# Side-chain substitutions in a minibinder against a nitrogen fixation protein

The target is a nitrogen fixation protein from Alphaproteobacteria.

Target sequence: MSNQKTCPSTTGDTATAEIIGVIGTDGLVRNIPTPIPLTDEMRESVGPRPERIFRLAGPCMEGRCANWQNKACALIDRMREQAERLQLATDAADKLPRCAIRPTCVWWRQRGPEACQICPQVAYNPS

Starting binder sequence: SEIAKMIQRTINVLEDAEKSLENTEGFERMKSIFGEEEETKEEVVKKFRKIKKLLKKYLLAQL

Predicted starting complex, target first:
Amino acid sequence: MSNQKTCPSTTGDTATAEIIGVIGTDGLVRNIPTPIPLTDEMRESVGPRPERIFRLAGPCMEGRCANWQNKACALIDRMREQAERLQLATDAADKLPRCAIRPTCVWWRQRGPEACQICPQVAYNPS
Amino acid sequence: SEIAKMIQRTINVLEDAEKSLENTEGFERMKSIFGEEEETKEEVVKKFRKIKKLLKKYLLAQL
């Protein structure tokens, strides 16, 4: 399995998951500038679904991921379409949020800056 | 230093997220997005404060 691609929206089931952002009560992800390991102590404190509170990063599973379609991650494209349909505001296009994983992020590789403008609106996927 | 600034920014993000849990409309929106079980605002805030302490401990150790 290749570890060259990073999923910016993994779940607590991923043993190597790292915290790269915090989800606020407005439903928006706010990035932190450095990844923080999701330790066993943190997992015990937050319960079974740490992705309810944190944006988690881990290896992209590609074809083994339910969101992998046509050799690409379809989740970011579906969320772009949903944001357009619902006329949701995005951050200013001139400034990218600080991101700890951008060089290997599969969404960055697929869509560049457009993905990062949408990324804060992509809440965790409980499935 | 740059490391100290990164740590402070991260702590600010955690504190802002905690404060936003007091907003009733924001809390209900979050629950509706996640489709999660009934948790009170107080229960969620207590969990978040415990996690915030653990994250701050980790971050300060990087200095």
């Amino acid at each position: 399995m290749s570890n060259q691609k990073t999923c910016p929206s993994t779940t607590g089931d991923t043993a190597t998951a790292e915290i790269i952002g915090v989800i606020g009560t407005d439903g928006l992800v706010r990035n932190i500038p450095t990844p923080i390991p999701l330790t066993d102590e943190m997992r015990e404190s937050v319960g079974p679904r740490p992705e309810r509170i944190f944006r988690l990063a881990g290896p992209c599973m590609e074809g083994r991921c339910a969101n992998w379609q046509n050799k690409a991650c379809a989740l970011i494209d579906r969320m772009r379409e949903q944001a357009e349909r619902l006329q949701l505001a995005t951050d200013a296009a001139d400034k990218l949020p600080r991101c700890a994983i951008r060089p290997t992020c599969v969404w960055w590789r697929q869509r560049g800056p457009e993905a990062c403008q949408i990324c804060p609106q992509v809440a965790y996927n409980p499935s | 230093s740059e490391i100290a600034k990164m740590i402070q920014r991260t702590i600010n993000v955690l504190e802002d997220a905690e404060k936003s849990l007091e907003n009733t409309e924001g809390f209900e929106r979050m629950k509706s997005i996640f489709g999660e079980e009934e948790e009170t605002k107080e229960e969620v805030v207590k969990k978040f404060r415990k996690i915030k302490k653990l994250l701050k401990k980790y971050l300060l150790a990087q200095l």

Every structure and binding outcome described here is a computational prediction, not a measurement.

## Y58K

Tyr58, in the binder's third helix, rests against target Ile36 and Pro37. With lysine there, the variant ranks lower than the starting design, which remains the current lead. No reliable pose emerges, and a flexible, charged chain probably covers this nonpolar patch less well than a ring.

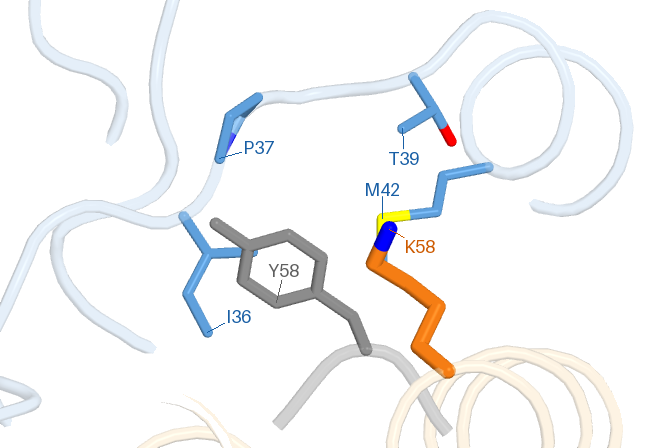
Y58K beside target Ile36, Pro37, Thr39 and Met42, with the old side chain gray, the new one orange and target residues blue. Throughout, dashed lines are the polar contacts of just the one model drawn; some don't hold up in repeat predictions, and the text doesn't count them.

## R29A, M30G and E36A

In the binder's second helix, Arg29 hydrogen-bonds to the backbone of target Asp26, and Met30 touches target Thr25. The binder's loop residue Glu36 forms a salt bridge with target Arg49, lies against Arg52 and hydrogen-bonds to Tyr124. Shortening all three is expected to hurt. The pose is uncertain, and although lost contacts or a helix loosened by glycine could be responsible, no single substitution can be blamed.

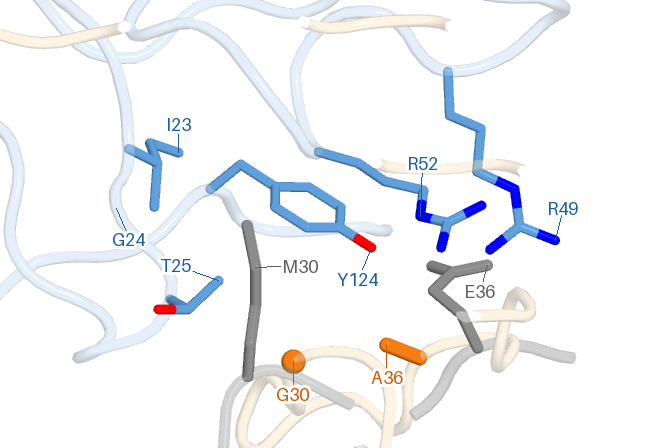
E36A and M30G, laid onto the earlier pose, with target Ile23, Gly24, Thr25, Arg49, Arg52 and Tyr124.

## K50V

Binder Lys50, in the third helix, contacts target Ser45. The valine variant is less likely to bind, by the model. Its placement is unresolved, but valine's short reach and modest helix propensity are plausible causes.

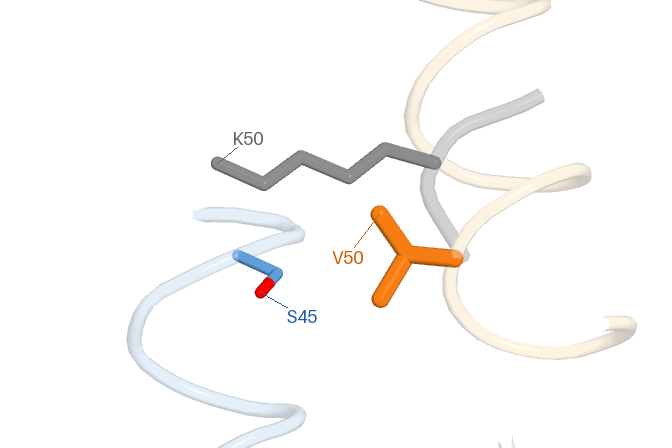
K50V near target Ser45.

## Y58V

Valine replaces the binder tyrosine that covers target Ile36 and Pro37. This variant ranks lower and has no dependable pose. Taken with Y58K, it suggests that the site needs breadth as well as nonpolar character.

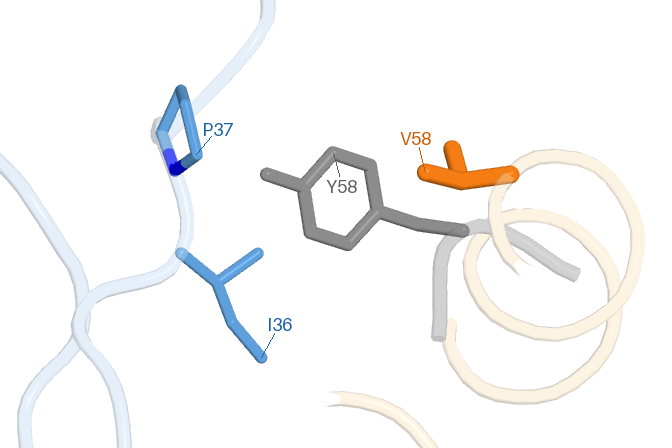
Y58V beside target Ile36 and Pro37.

## R9M

Arg9, in the binder's first helix, only grazes target Arg98. Methionine leaves the ranking essentially unchanged and is not kept. The pose is unsettled, and removing a positive charge near the target arginine brings no evident benefit.

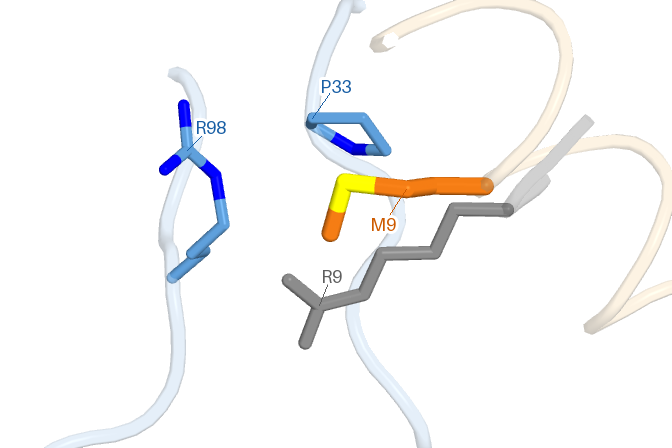
R9M near target Pro33 and Arg98.

## F27T

Phe27, in the binder's second helix, has no persistent contact with the target. With threonine, the design is expected to be a weaker binder. The model cannot place it reliably and contacts offer no explanation, though the ring may support the binder's own fold.

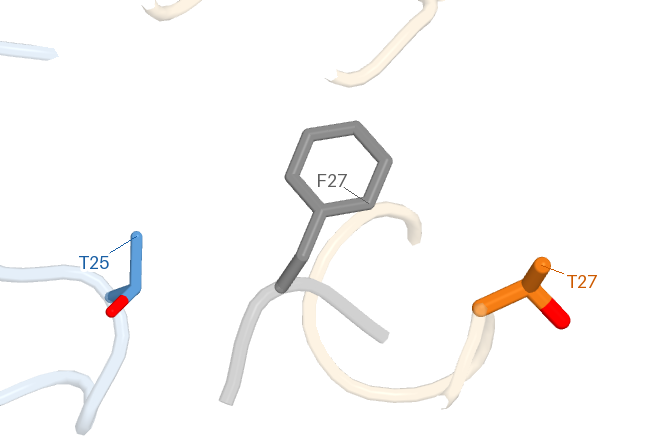
F27T, laid onto the earlier pose, near target Thr25.

## F34L

Binder Phe34, also in the second helix, brushes target Ile23 and Arg52. The leucine variant ranks about level with the current lead and is set aside. It has no well-defined pose, but the tie suggests that the aromatic ring is dispensable.

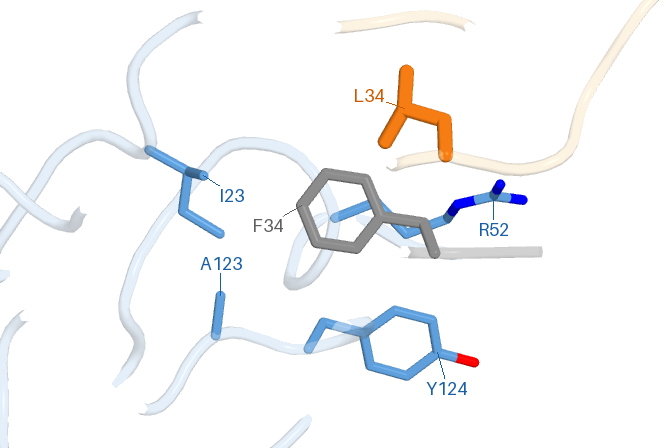
F34L with target Ile23, Arg52, Ala123 and Tyr124.

## F34R

Arginine takes the place of the same binder phenylalanine, at the edge of target Ile23 and Arg52. This substitution is expected to hurt. No trustworthy pose results, but since leucine is tolerated, a positive charge near target Arg52 is a plausible cause.

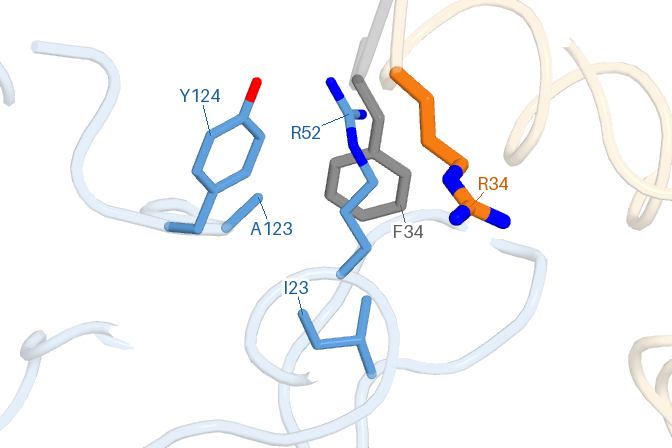
F34R with target Ile23, Arg52, Ala123 and Tyr124.

## A17I

Ala17, in the first helix of the binder, makes no lasting target contact. The isoleucine variant ranks far higher and becomes the current lead.

Ile17 meets target Thr25, and the pose shifts. Binder Ile3, Met6 and Val13 gain contacts with target Arg98, Asn31 and Arg30, respectively. Binder Leu14 leaves target Val22, and binder Glu39 loses its salt bridge to target Arg52. The added nonpolar bulk may reseat the whole helix, which could matter more than the local contact.

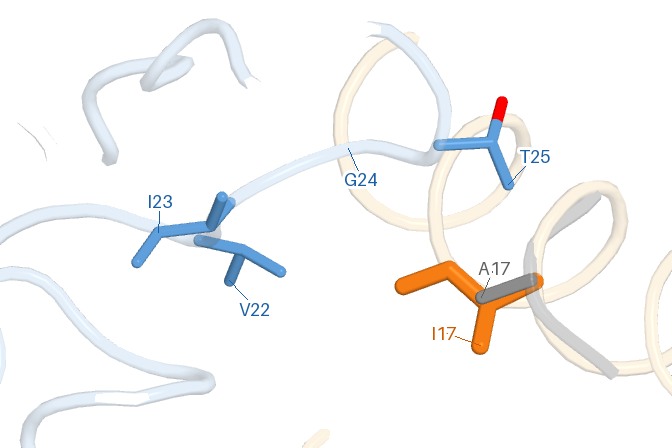
A17I with target Val22, Ile23, Gly24 and Thr25, the old binder laid onto the new pose.

## I33V

In the current lead, Ile33 of the second helix lies against target Arg52. Valine is expected to make little difference and is not adopted. It touches both Arg52 and Ile53 of the target, while binder Ile17 loses target Thr25, so gain and loss may cancel.

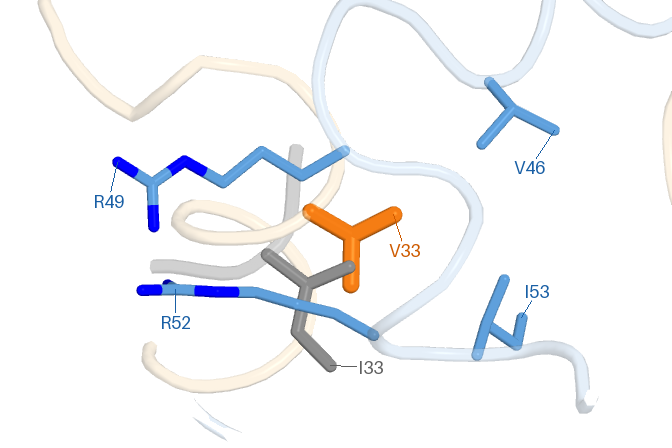
I33V among target Val46, Arg49, Arg52 and Ile53.

## I17E

Glutamate replaces binder Ile17, which rests on target Thr25. By the model, this variant is far less likely to bind. Glu17 still touches Thr25 and even hydrogen-bonds to its backbone, so lost contact is not the explanation. The cost of partly burying a charge may outweigh the new bond.

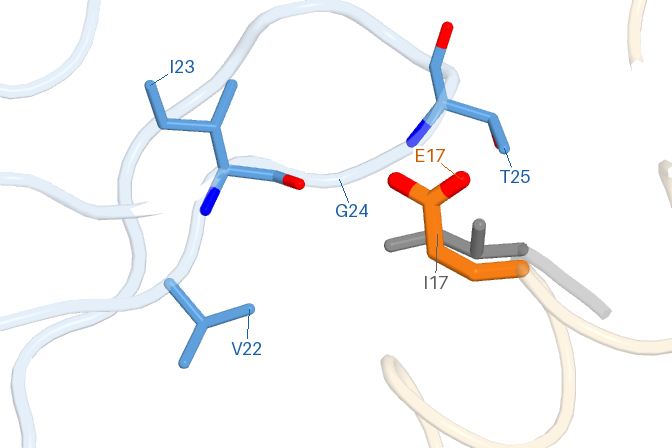
I17E with target Val22, Ile23, Gly24 and Thr25.

## F34L in the A17I background

In the shifted pose, binder Phe34 sits at the fringe of target Val46 and Pro48. Here leucine is expected to help, and the variant becomes the current lead.

Leu34 settles against target Val46. Binder Ser32 gains a hydrogen bond to target Arg52, and binder Leu55 takes up a contact with target Met42 as Tyr58 gives one up. Leucine probably fits these new neighbours better than the ring does, which would explain why a previously neutral substitution now matters.

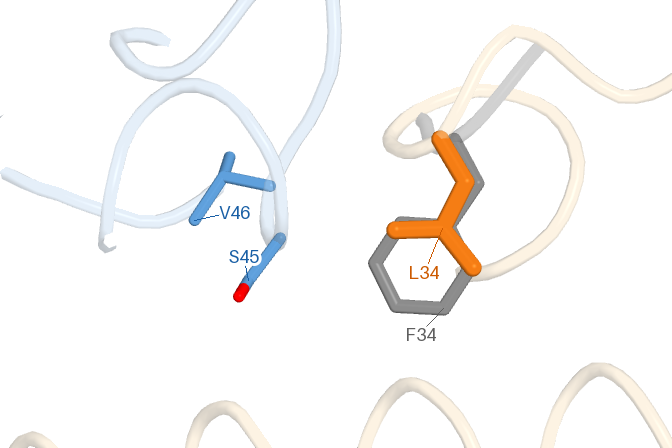
F34L beside target Ser45 and Val46.

## Y58K in the A17I and F34L background

Binder Tyr58 now lies against target Ile36. Replacing it with lysine gives what is expected to be a much weaker binder. The model again finds no convincing pose, suggesting that the need for a broad side chain here survives the shift.

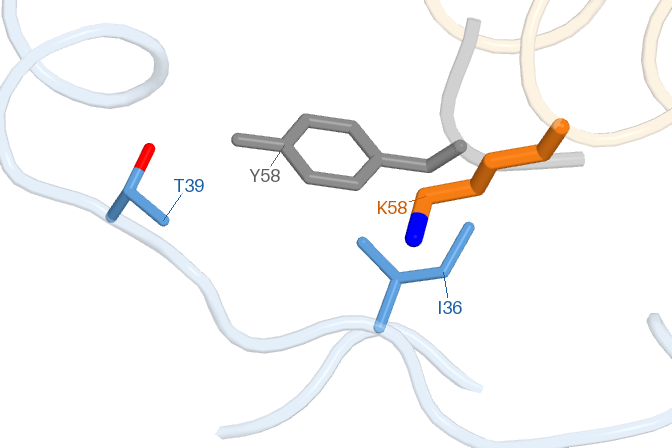
Y58K, laid onto the earlier pose, with target Ile36 and Thr39.

## I3T

Ile3, near the start of the binder's first helix, contacts target Pro33. The threonine variant ranks about the same, so the current lead stands. Thr3 keeps that contact and hydrogen-bonds to target Arg98, but a bond that competes with water may add little.

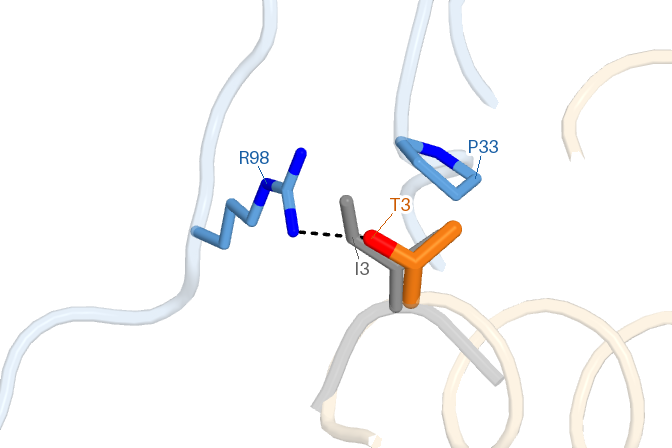
I3T with target Pro33 and Arg98.

## I3T, T10I and K50R

In the current lead, Ile3 touches target Pro33, Thr10 sits against target Val22 and Ile32, and Lys50 scarcely reaches target Ser45. Together the substitutions rank higher, and all three pass into the new current lead.

Thr3 again keeps Pro33 and bonds to Arg98. Ile10 retains both neighbours and adds target Arg30, while Arg50 forms a salt bridge with target Glu41. Binder Arg29 loses a hydrogen bond to the backbone of target Ile23. Because I3T alone is neutral, the gain probably involves better nonpolar packing at position 10, the new charge pair, or both, but their shares cannot be separated.

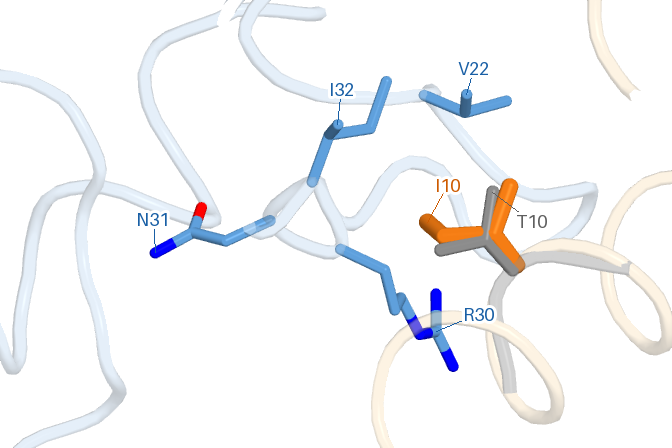
T10I with target Val22, Arg30, Asn31 and Ile32.

## T24E, E28L and S32D

In the binder's second helix, Thr24 and Glu28 make no regular target contact, while Ser32 hydrogen-bonds to target Arg52. The triple variant is about as likely to bind as the current lead, by the model, and is not retained. Glu24 and Leu28 also stay clear of the target. Asp32 forms a salt bridge with target Arg52 and a backbone hydrogen bond with target Arg49, perhaps only trading one polar arrangement for another.

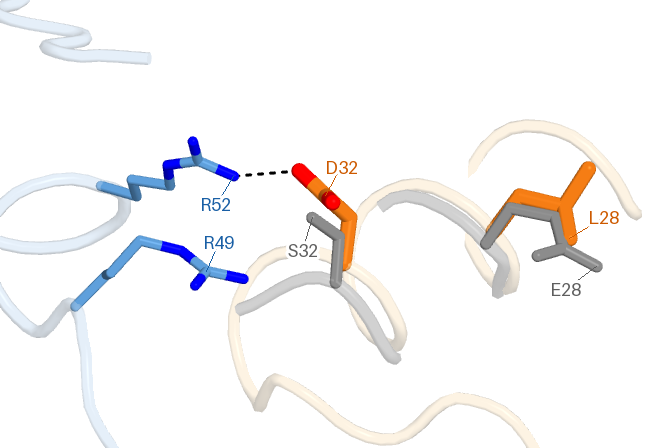
S32D and E28L with target Arg49 and Arg52.

## E37P

Glu37, in the loop between the binder's second and third helices, has no stable target contact. With proline, the variant ranks far lower.

Pro37 does not engage the target either, but contacts change elsewhere. Binder Met6 loses target Ile32, binder Ser32 loses its bond to target Arg52, and binder Gln62 loses its bond to the backbone of target Thr34. Binder Leu55 gains target Ile36. Proline's restricted backbone may reshape the loop and misalign the helices.

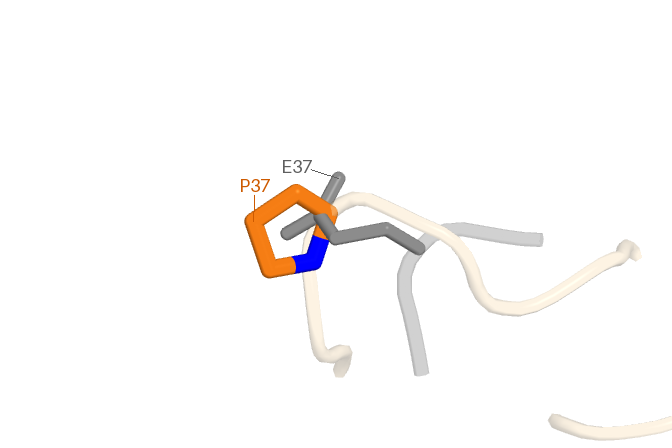
E37P, with no target residue close enough to be drawn.

## The best design

The best design carries I3T, T10I, A17I, F34L and K50R. It ranks far higher than the start, and its predicted interface is well defined.

Final binder sequence: SETAKMIQRIINVLEDIEKSLENTEGFERMKSILGEEEETKEEVVKKFRRIKKLLKKYLLAQL

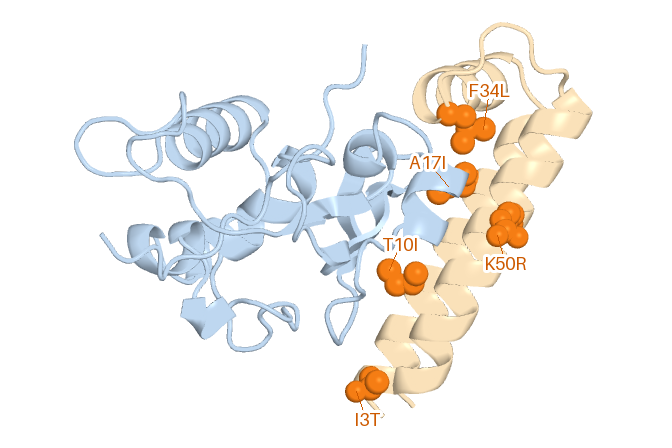
The final complex, with the target pale blue, the binder pale orange and the side chains that differ from the start as orange spheres.

## What the target wants

The predictions favor nonpolar packing from all three binder helices. In the first, Met6, Ile7, Ile10 and Val13 cover target Val22 and the stretch from Arg30 to Pro33. In the second, Ile33 meets target Arg52 and Ile53, and Leu34 meets Val46. In the third, Phe48, Ile51, Leu54 and Leu55 cover target Glu41, Met42, Ser45, Val46 and Ile53, while Tyr58 and Leu59 lie on Ile36. Most of these binder positions are supported by their contacts alone.

The clearest predicted preferences in the binder are a broad ring at 58, leucine at 34 in the shifted pose, and isoleucine at 17, although Ile17 has no steady target contact in the final model. Polar links complete the interface, joining binder Thr3, Ser32, Arg50 and Gln62 to target Arg98, Arg52, Glu41 and the Thr34 backbone, respectively. An extra hydrogen bond or salt bridge does not necessarily raise the ranking.

The predictions disfavor glutamate at binder position 17, arginine at 34, lysine or valine at 58, valine at 50, and shortening 29, 30 and 36 together. They also disfavor threonine at 27 and proline at 37, where the binder's own shape is probably at stake.